# Side-chain recognition between a minibinder and ParE

The target is the bacterial plasmid stabilization system protein ParE.

Target sequence: MTCEVRLRPEAEQDLADAAAWYEEQRQGLGHKFLDEVTTTLSNIAETPLAYPNVHRGTRRAVIRRFPFGIYFQVKKATIIVVAVMHGSRNPHQWKSRT

Starting binder sequence: NKSEPLLRLESLLSDFFKKNDDDEKFAAVSHLLDDFFSEYGVAFNFAVDEDGEASIFLFTKKLSEAELDAVIEEAYYELKEFLQ

The two are predicted to dock like this:
């Protein structure tokens, strides 16, 4: 059974902010960003444990074509997305959510 | 509006990603450039479209245009060496 994916409100805001920013840079780019996010979330739902644990049970999946990571936790049959963030060296932004 | 150094860096990334559909190399390049620009106080972002064309977005509060161009030139050679 494929895992159910749920996004925390902060992660939903992360997606909205990034998509809006990319759309401001080039028409259609925000939609392409969201398409790649959707694809990555589907891959996570198929094999969530294939993704490396990067901090206290939080795993990361890299989004293709965009320098963003999806940070998520696996809780039984549910995947909880806690952040979608630029691959910054400053982990405080998403670690405070874990 | 883009400087010559920025166009050159974008071309290097585009050439690489047109030849390489490798998520691990994408992640490695992203980390290299993010680490590099952060050392200069430059915010770095980019996107690669379906044709493999890269667009780079840089923001700085501290550097002049000439200083930023010099940093971009250095990033170009760092990336070029990394990709060999």
């Amino acid at each position: 059974m494929t895992c159910e994916v749920r996004l925390r409100p902060e992660a939903e805001q992360d997606l909205a902010d990034a998509a809006a920013w990319y759309e401001e840079q080039r028409q259609g780019l925000g939609h392409k960003f969201l398409d790649e996010v959707t694809t990555t979330l589907s891959n996570i739902a198929e094999t969530p444990l294939a993704y490396p644990n990067v901090h206290r049970g939080t795993r990361r999946a890299v989004i293709r074509r965009f320098p963003f990571g999806i940070y998520f936790q696996v809780k039984k049959a549910t995947i909880i997305v806690v952040a979608v963030m630029h691959g910054s060296r400053n982990p405080h932004q998403w670690k405070s959510r874990t | 509006n883009k400087s010559e150094p920025l166009l050159r860096l974008e071309s290097l990334l585009s050439d690489f990603f047109k030849k390489n559909d490798d998520d691990e190399k994408f992640a490695a390049v992203s980390h290299l450039l993010d680490d590099f620009f952060s050392e200069y106080g430059v915010a770095f972002n980019f996107a690669v479209d379906e044709d493999g064309e890269a667009s780079i977005f840089l923001f700085t509060k501290k550097l002049s245009e000439a200083e930023l161009d010099a940093v971009i030139e250095e990033a170009y050679y760092e990336l070029k060496e990394f990709l060999q």

Binding has not been measured; every structure and effect described here is a computational prediction.

## The strands and their connecting loop

The first design makes the substitution F57L in the binder's second strand, where Phe57 rests against the target's Trp21, Gln25 and Leu29. The change is predicted to render the binder less sticky toward ParE. The variant cannot be placed reliably on the target, which suggests that leucine covers this patch less well than a broad aromatic ring. The starting sequence remains the incumbent, the best design so far and the basis for the next.

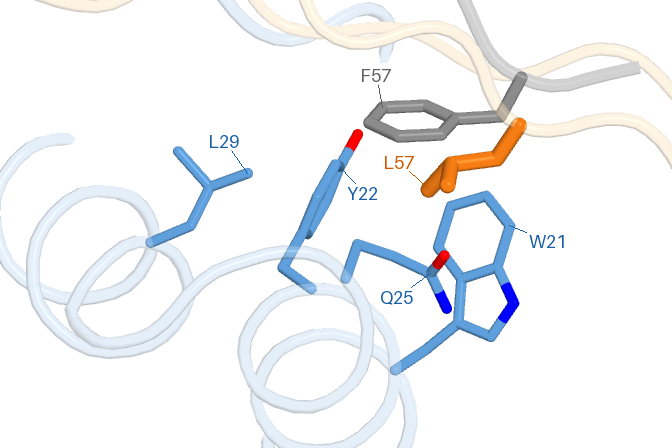
F57L beside ParE's Trp21, Tyr22, Gln25 and Leu29, with the old side chain in gray, the new one in orange and target residues in blue. Dashes in these pictures mark polar contacts in a single prediction; the description keeps to bonds found in a majority of the models.

F44D alters the first strand, where the backbone of Phe44 hydrogen-bonds to the target's His86. With this substitution, the modelled association seems to hold. Asp44 keeps the bond, plausibly because a main-chain interaction needs no ring. A tie leaves the incumbent in place.

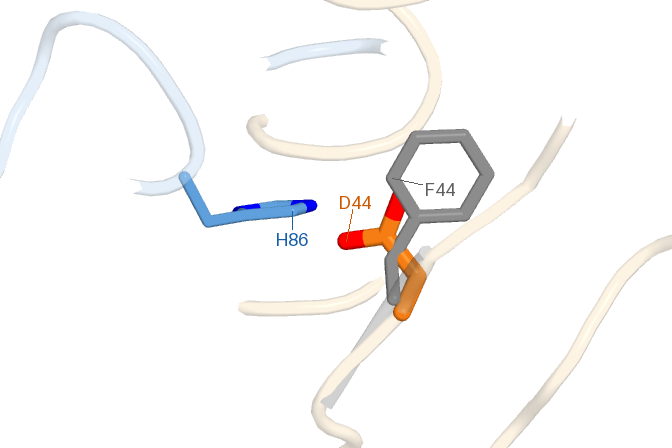
F44D next to the target's His86.

F44Q puts glutamine at the same position, again replacing the phenylalanine whose backbone bonds to ParE's His86. The predicted affinity is lower, and Phe44 stays. No dependable bound arrangement emerges, so the contacts cannot say why glutamine fares worse than aspartate.

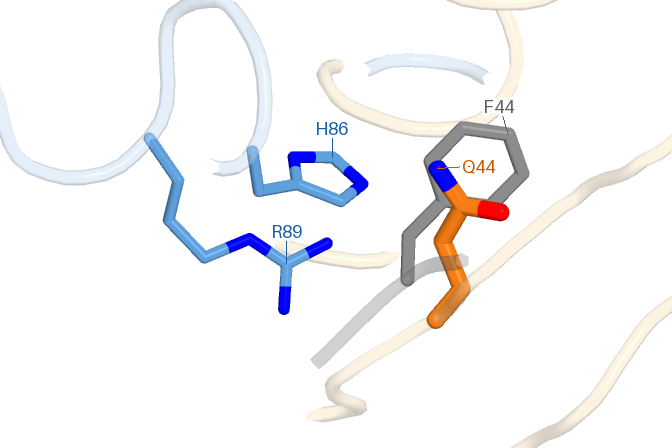
F44Q with the target's His86 and Arg89.

In the loop between the binder's strands, E50L removes a glutamate that forms a salt bridge with the target's Lys32. The binder is computed to be about as sticky as before. Leu50 lies against ParE's Arg65, so new packing may offset the lost ion pair. The substitution is not retained.

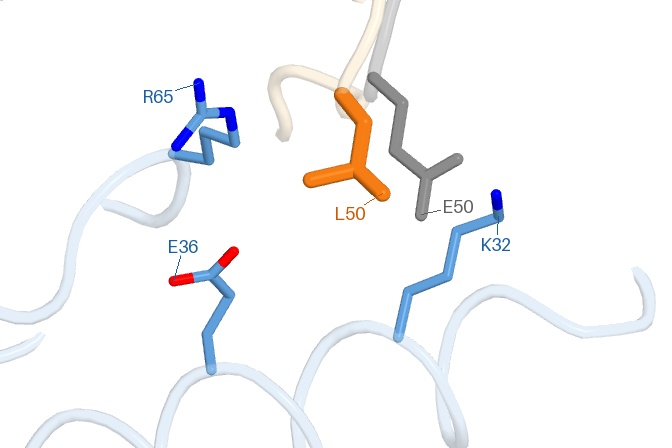
E50L among ParE's Lys32, Glu36 and Arg65.

## The second helix and the neighbouring strands

H31N changes a histidine in the binder's second helix that has no persistent contact with ParE. With this substitution, the predicted association seems to improve, and the design becomes the incumbent. Asn31 only grazes the target's Ser88, while the binder's Phe26 gains packing against the target's Arg64. The benefit may be indirect, with the smaller residue letting the helix settle differently.

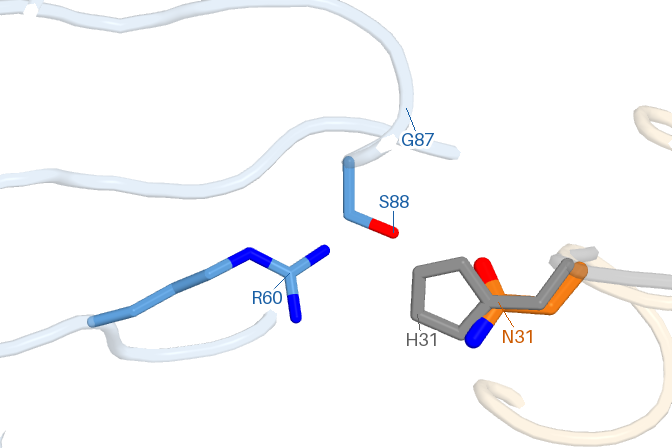
H31N near the target's Arg60, Gly87 and Ser88.

F57I replaces the binder's ring over ParE's Trp21, Gln25 and Leu29 with a β-branched side chain. Afterwards the computed affinity is much lower, and the design is set aside. As with leucine, the binder finds no well-defined position on the target. Hydrophobicity alone appears insufficient here, and the flat shape of phenylalanine probably matters.

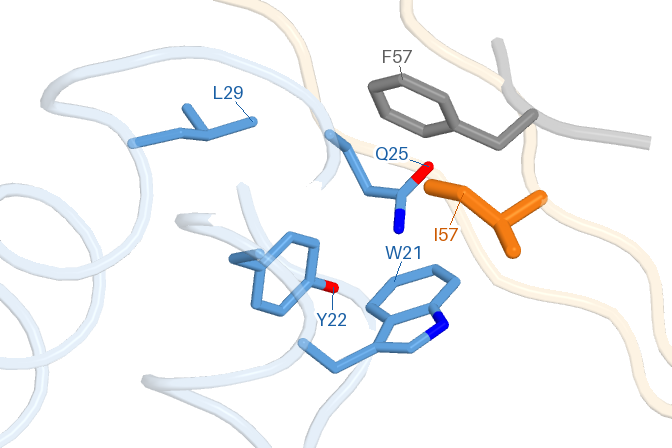
F57I facing ParE's Trp21, Tyr22, Gln25 and Leu29.

F44L tries an aliphatic residue where the binder's backbone meets the target's His86. It renders the binder less sticky in the prediction, so the incumbent stands. Leu44 preserves the hydrogen bond, but the binder's Phe26 loses its packing on ParE's Arg64 and picks up Pro67. A shift in how the binder sits may be responsible, since the local contacts offer no explanation.

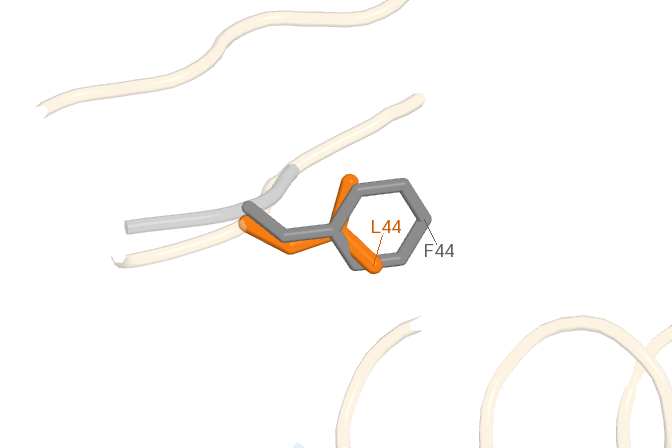
F44L, with no target residue near enough to be drawn.

F26I acts on the second helix, where Phe26 spreads across the target's Val62, Arg64, Arg65 and Phe66. With isoleucine, the modelled association improves greatly, and F26I joins H31N in the incumbent.

Ile26 packs against ParE's Arg64 alone, and the surrounding interface reorganizes. The binder's Asp23 moves its packing from the target's Arg64 to Val62, and its Asn45 switches hydrogen-bond partner from the target's Tyr22 to His86. The binder's Phe46 gains contact with ParE's Arg65, while its Asp21 gives up a salt bridge to ParE's Arg64. One inference is that the ring crowds this stretch of the target, and a compact residue lets helix and strand seat better together. A side chain that touches more of the target does not necessarily fit better.

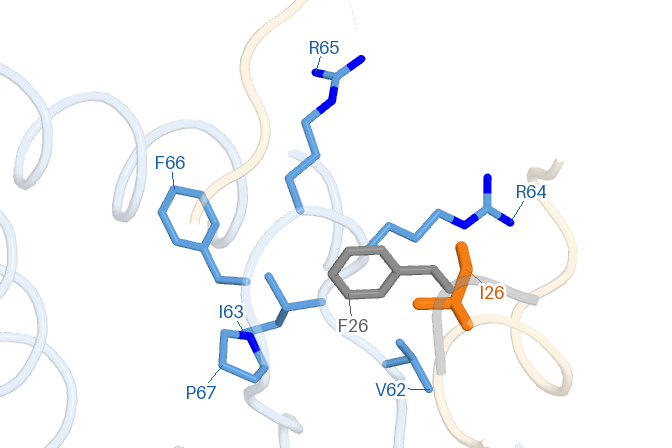
F26I against the ParE segment from Val62 to Pro67.

## Around ParE's aromatic residues and arginine loop

N45M replaces a first-strand asparagine that leans on the target's Trp21 and hydrogen-bonds to its His86. After the substitution, the expected affinity is lower, and Asn45 is kept. Met45 touches ParE's Trp21, Tyr22, Phe68 and His86, but the hydrogen bond is gone. The wider nonpolar contact apparently does not make up for losing a small polar group.

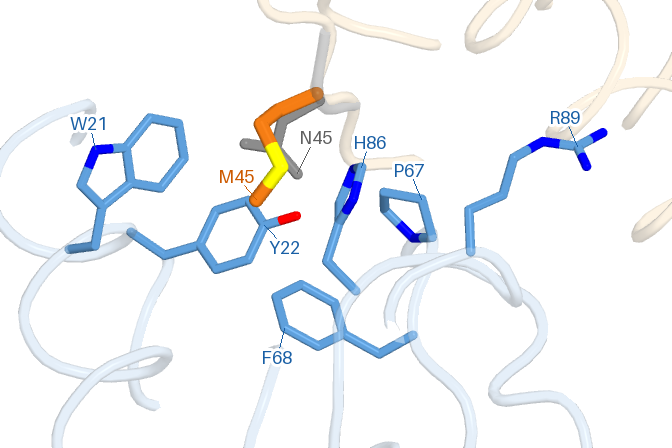
N45M among target residues including Trp21, Tyr22, Phe68 and His86.

S30W introduces a large ring into the second helix, where Ser30 just brushes the target's Pro67. The modelled binder becomes less sticky, and the design is dropped. Trp30 reaches ParE's Val62, Pro67, Phe68 and Gly87. Meanwhile the binder's Asn45 turns from the target's His86 to Tyr22, and its Phe46 loses contact with the target's Arg65. The indole may act as a wedge, making its own contacts at the expense of the strand's fit.

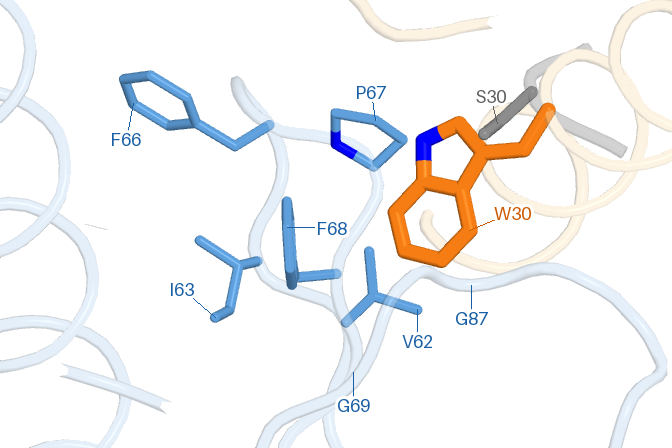
S30W with nearby target residues, including Val62, Pro67, Phe68 and Gly87.

G52D adds a carboxylate to the second strand at a glycine with no regular target partner. The computed association seems to hold, leaving the incumbent unchanged. Asp52 forms a salt bridge with ParE's Arg65, whose value may be cancelled by the cost of desolvating the charges or of losing glycine's backbone freedom.

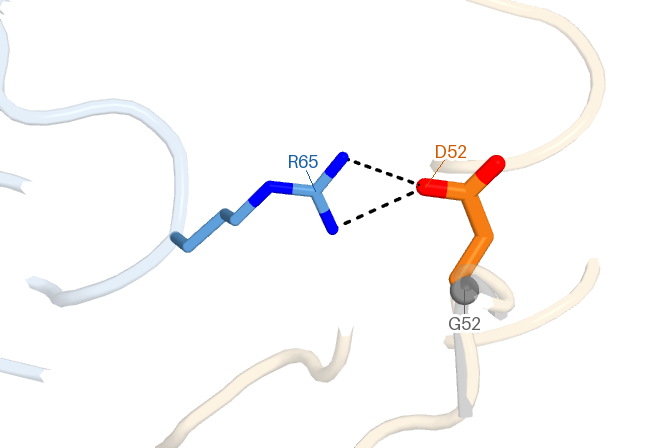
G52D beside the target's Arg65.

N45W places tryptophan where the binder's Asn45 meets ParE's Trp21 and bonds to its His86. The predicted affinity is far lower, and the substitution is discarded. Trp45 contacts the target's Trp21, Tyr22, Phe68 and His86, as methionine does, and likewise lacks the hydrogen bond. The heavier penalty for the bulkier residue suggests that room is limited at this site.

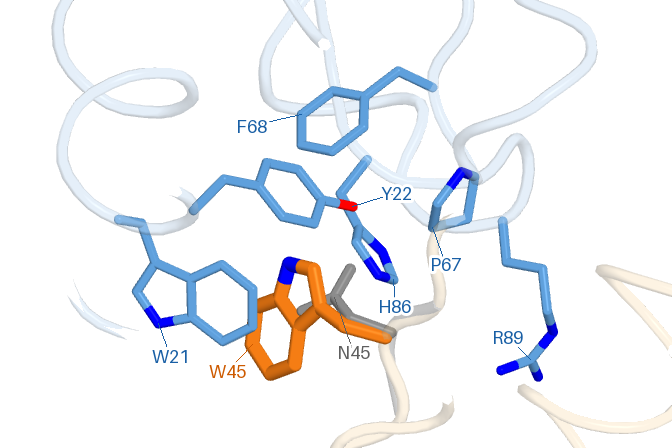
N45W among target residues including Trp21, Tyr22, Phe68 and His86.

I26Y returns an aromatic ring to the helix position where Ile26 packs against the target's Arg64. This is predicted to render the binder much less sticky, so Ile26 stays. Tyr26 still lies against Arg64, and the binder's Asn45 gains a hydrogen bond to ParE's Tyr22. These contacts do not account for the loss, but both phenylalanine and tyrosine trail isoleucine by a wide margin, consistent with a site that accommodates rings poorly.

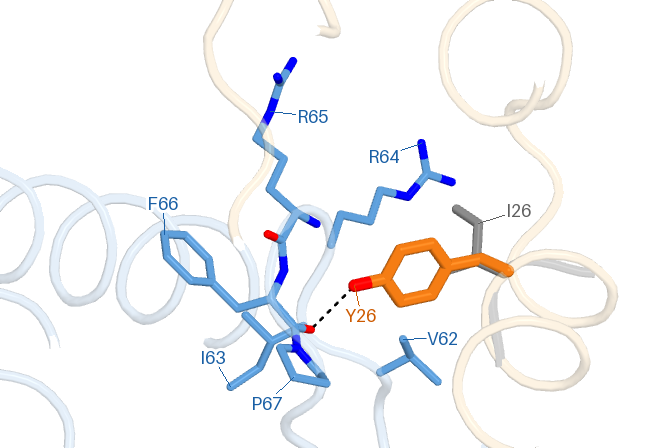
I26Y alongside the ParE segment from Val62 to Pro67.

F57Q substitutes a polar amide for the binder's Phe57, which in this incumbent covers the target's Trp21, Tyr22, Gln25 and Leu29. The modelled association deteriorates sharply, and Phe57 is retained. Once again the bound geometry is uncertain. Taken with leucine and isoleucine, glutamine suggests that this helical patch of ParE needs a large, flat, nonpolar partner.

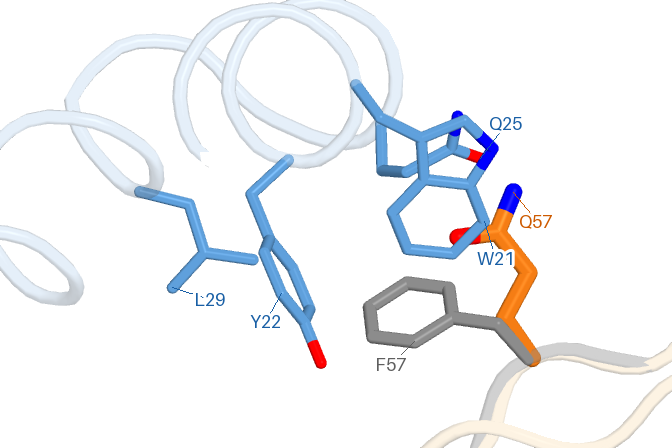
F57Q, with the variant overlaid on the earlier design's pose, beside ParE's Trp21, Tyr22, Gln25 and Leu29.

F46Y adds a hydroxyl to a first-strand residue whose ring lies on the target's Arg65, Phe66 and Pro67 and whose backbone bonds to the target's Tyr22. After the substitution, the predicted affinity is higher, and this design becomes the incumbent. Tyr46 has the same partners, so the contacts leave the gain unexplained. Possibly a ring with a polar tip suits a surface bordered by arginine.

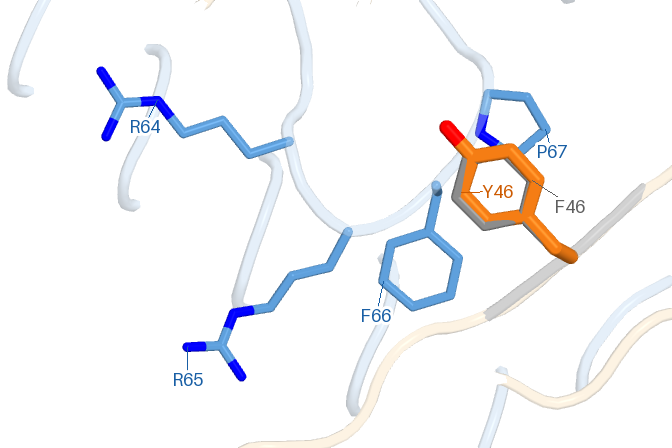
F46Y over the target's Arg64, Arg65, Phe66 and Pro67.

## The aspartates facing ParE's Arg64

D21S removes the charge from a binder loop residue that shares a backbone hydrogen bond with the target's Arg64. In the prediction, the binder is not appreciably more or less sticky, and the incumbent keeps Asp21. Ser21 makes only glancing contact with Arg64, which suggests that this peripheral interaction contributes little.

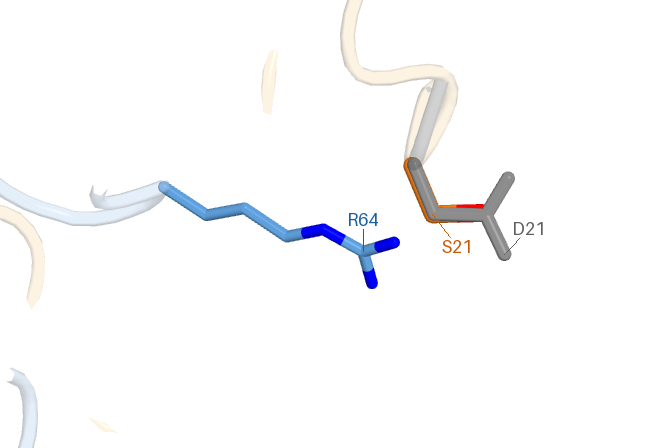
D21S near the target's Arg64.

D23M replaces a second-helix aspartate that touches ParE's Val62 and forms a salt bridge with its Arg64. With methionine, the computed association seems to hold, and the substitution is not carried forward. Met23 packs against both target residues, and the binder's Ala27 also reaches Val62. Nonpolar contact probably compensates for the missing ion pair.

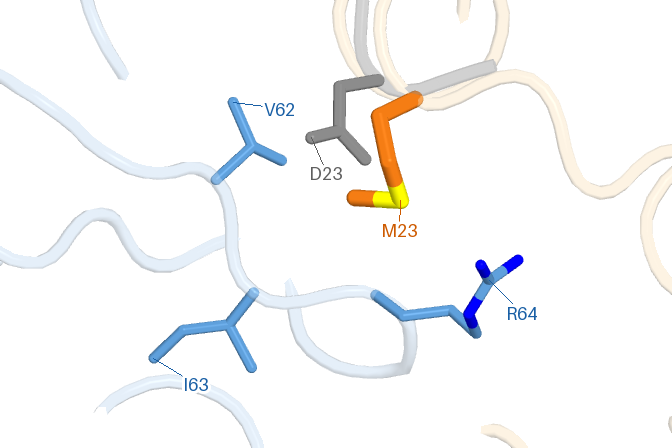
D23M beside ParE's Val62, Ile63 and Arg64.

## The interface as a whole

The best design carries H31N, F26I and F46Y. It is predicted to bind far better than the starting sequence, and its interface is modelled with confidence.

Final binder sequence: NKSEPLLRLESLLSDFFKKNDDDEKIAAVSNLLDDFFSEYGVAFNYAVDEDGEASIFLFTKKLSEAELDAVIEEAYYELKEFLQ

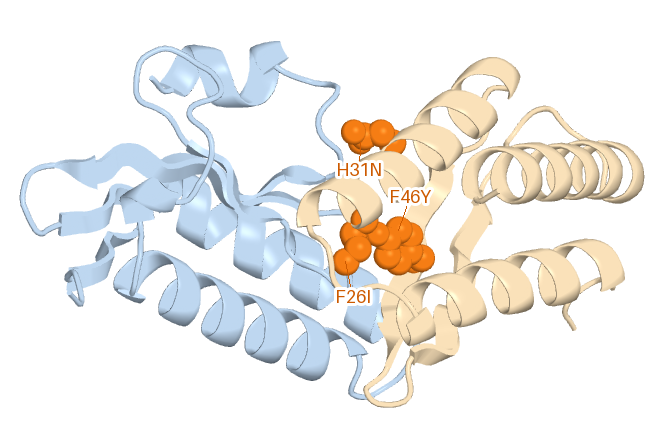
The whole final complex, with ParE in pale blue, the binder in pale orange and side chains that differ from the start as orange spheres.

The predictions favor a binder whose first strand, from Phe44 to Asp49, makes backbone hydrogen bonds with ParE's His86, Tyr22 and Arg65. Along that strand they prefer a small polar residue at 45, where asparagine ends up bonded to the target's Tyr22, and tyrosine at 46, over the target's Arg65 to Pro67. Binder position 44 accepts phenylalanine or aspartate, but glutamine and leucine fare worse for unclear reasons. On the second strand, phenylalanine at 57 is the favored cover for ParE's Trp21, Gln25 and Leu29.

In the binder's second helix, the predictions favor modest size: isoleucine at 26, serine at 30 and asparagine at 31. Adding or removing a negative charge at binder position 21, 23, 50 or 52 makes little modelled difference. The changes to avoid, on these predictions, are removing the ring at 57, placing a ring at 26 or 30, and filling position 45 with a large nonpolar side chain, even when it touches more of the target.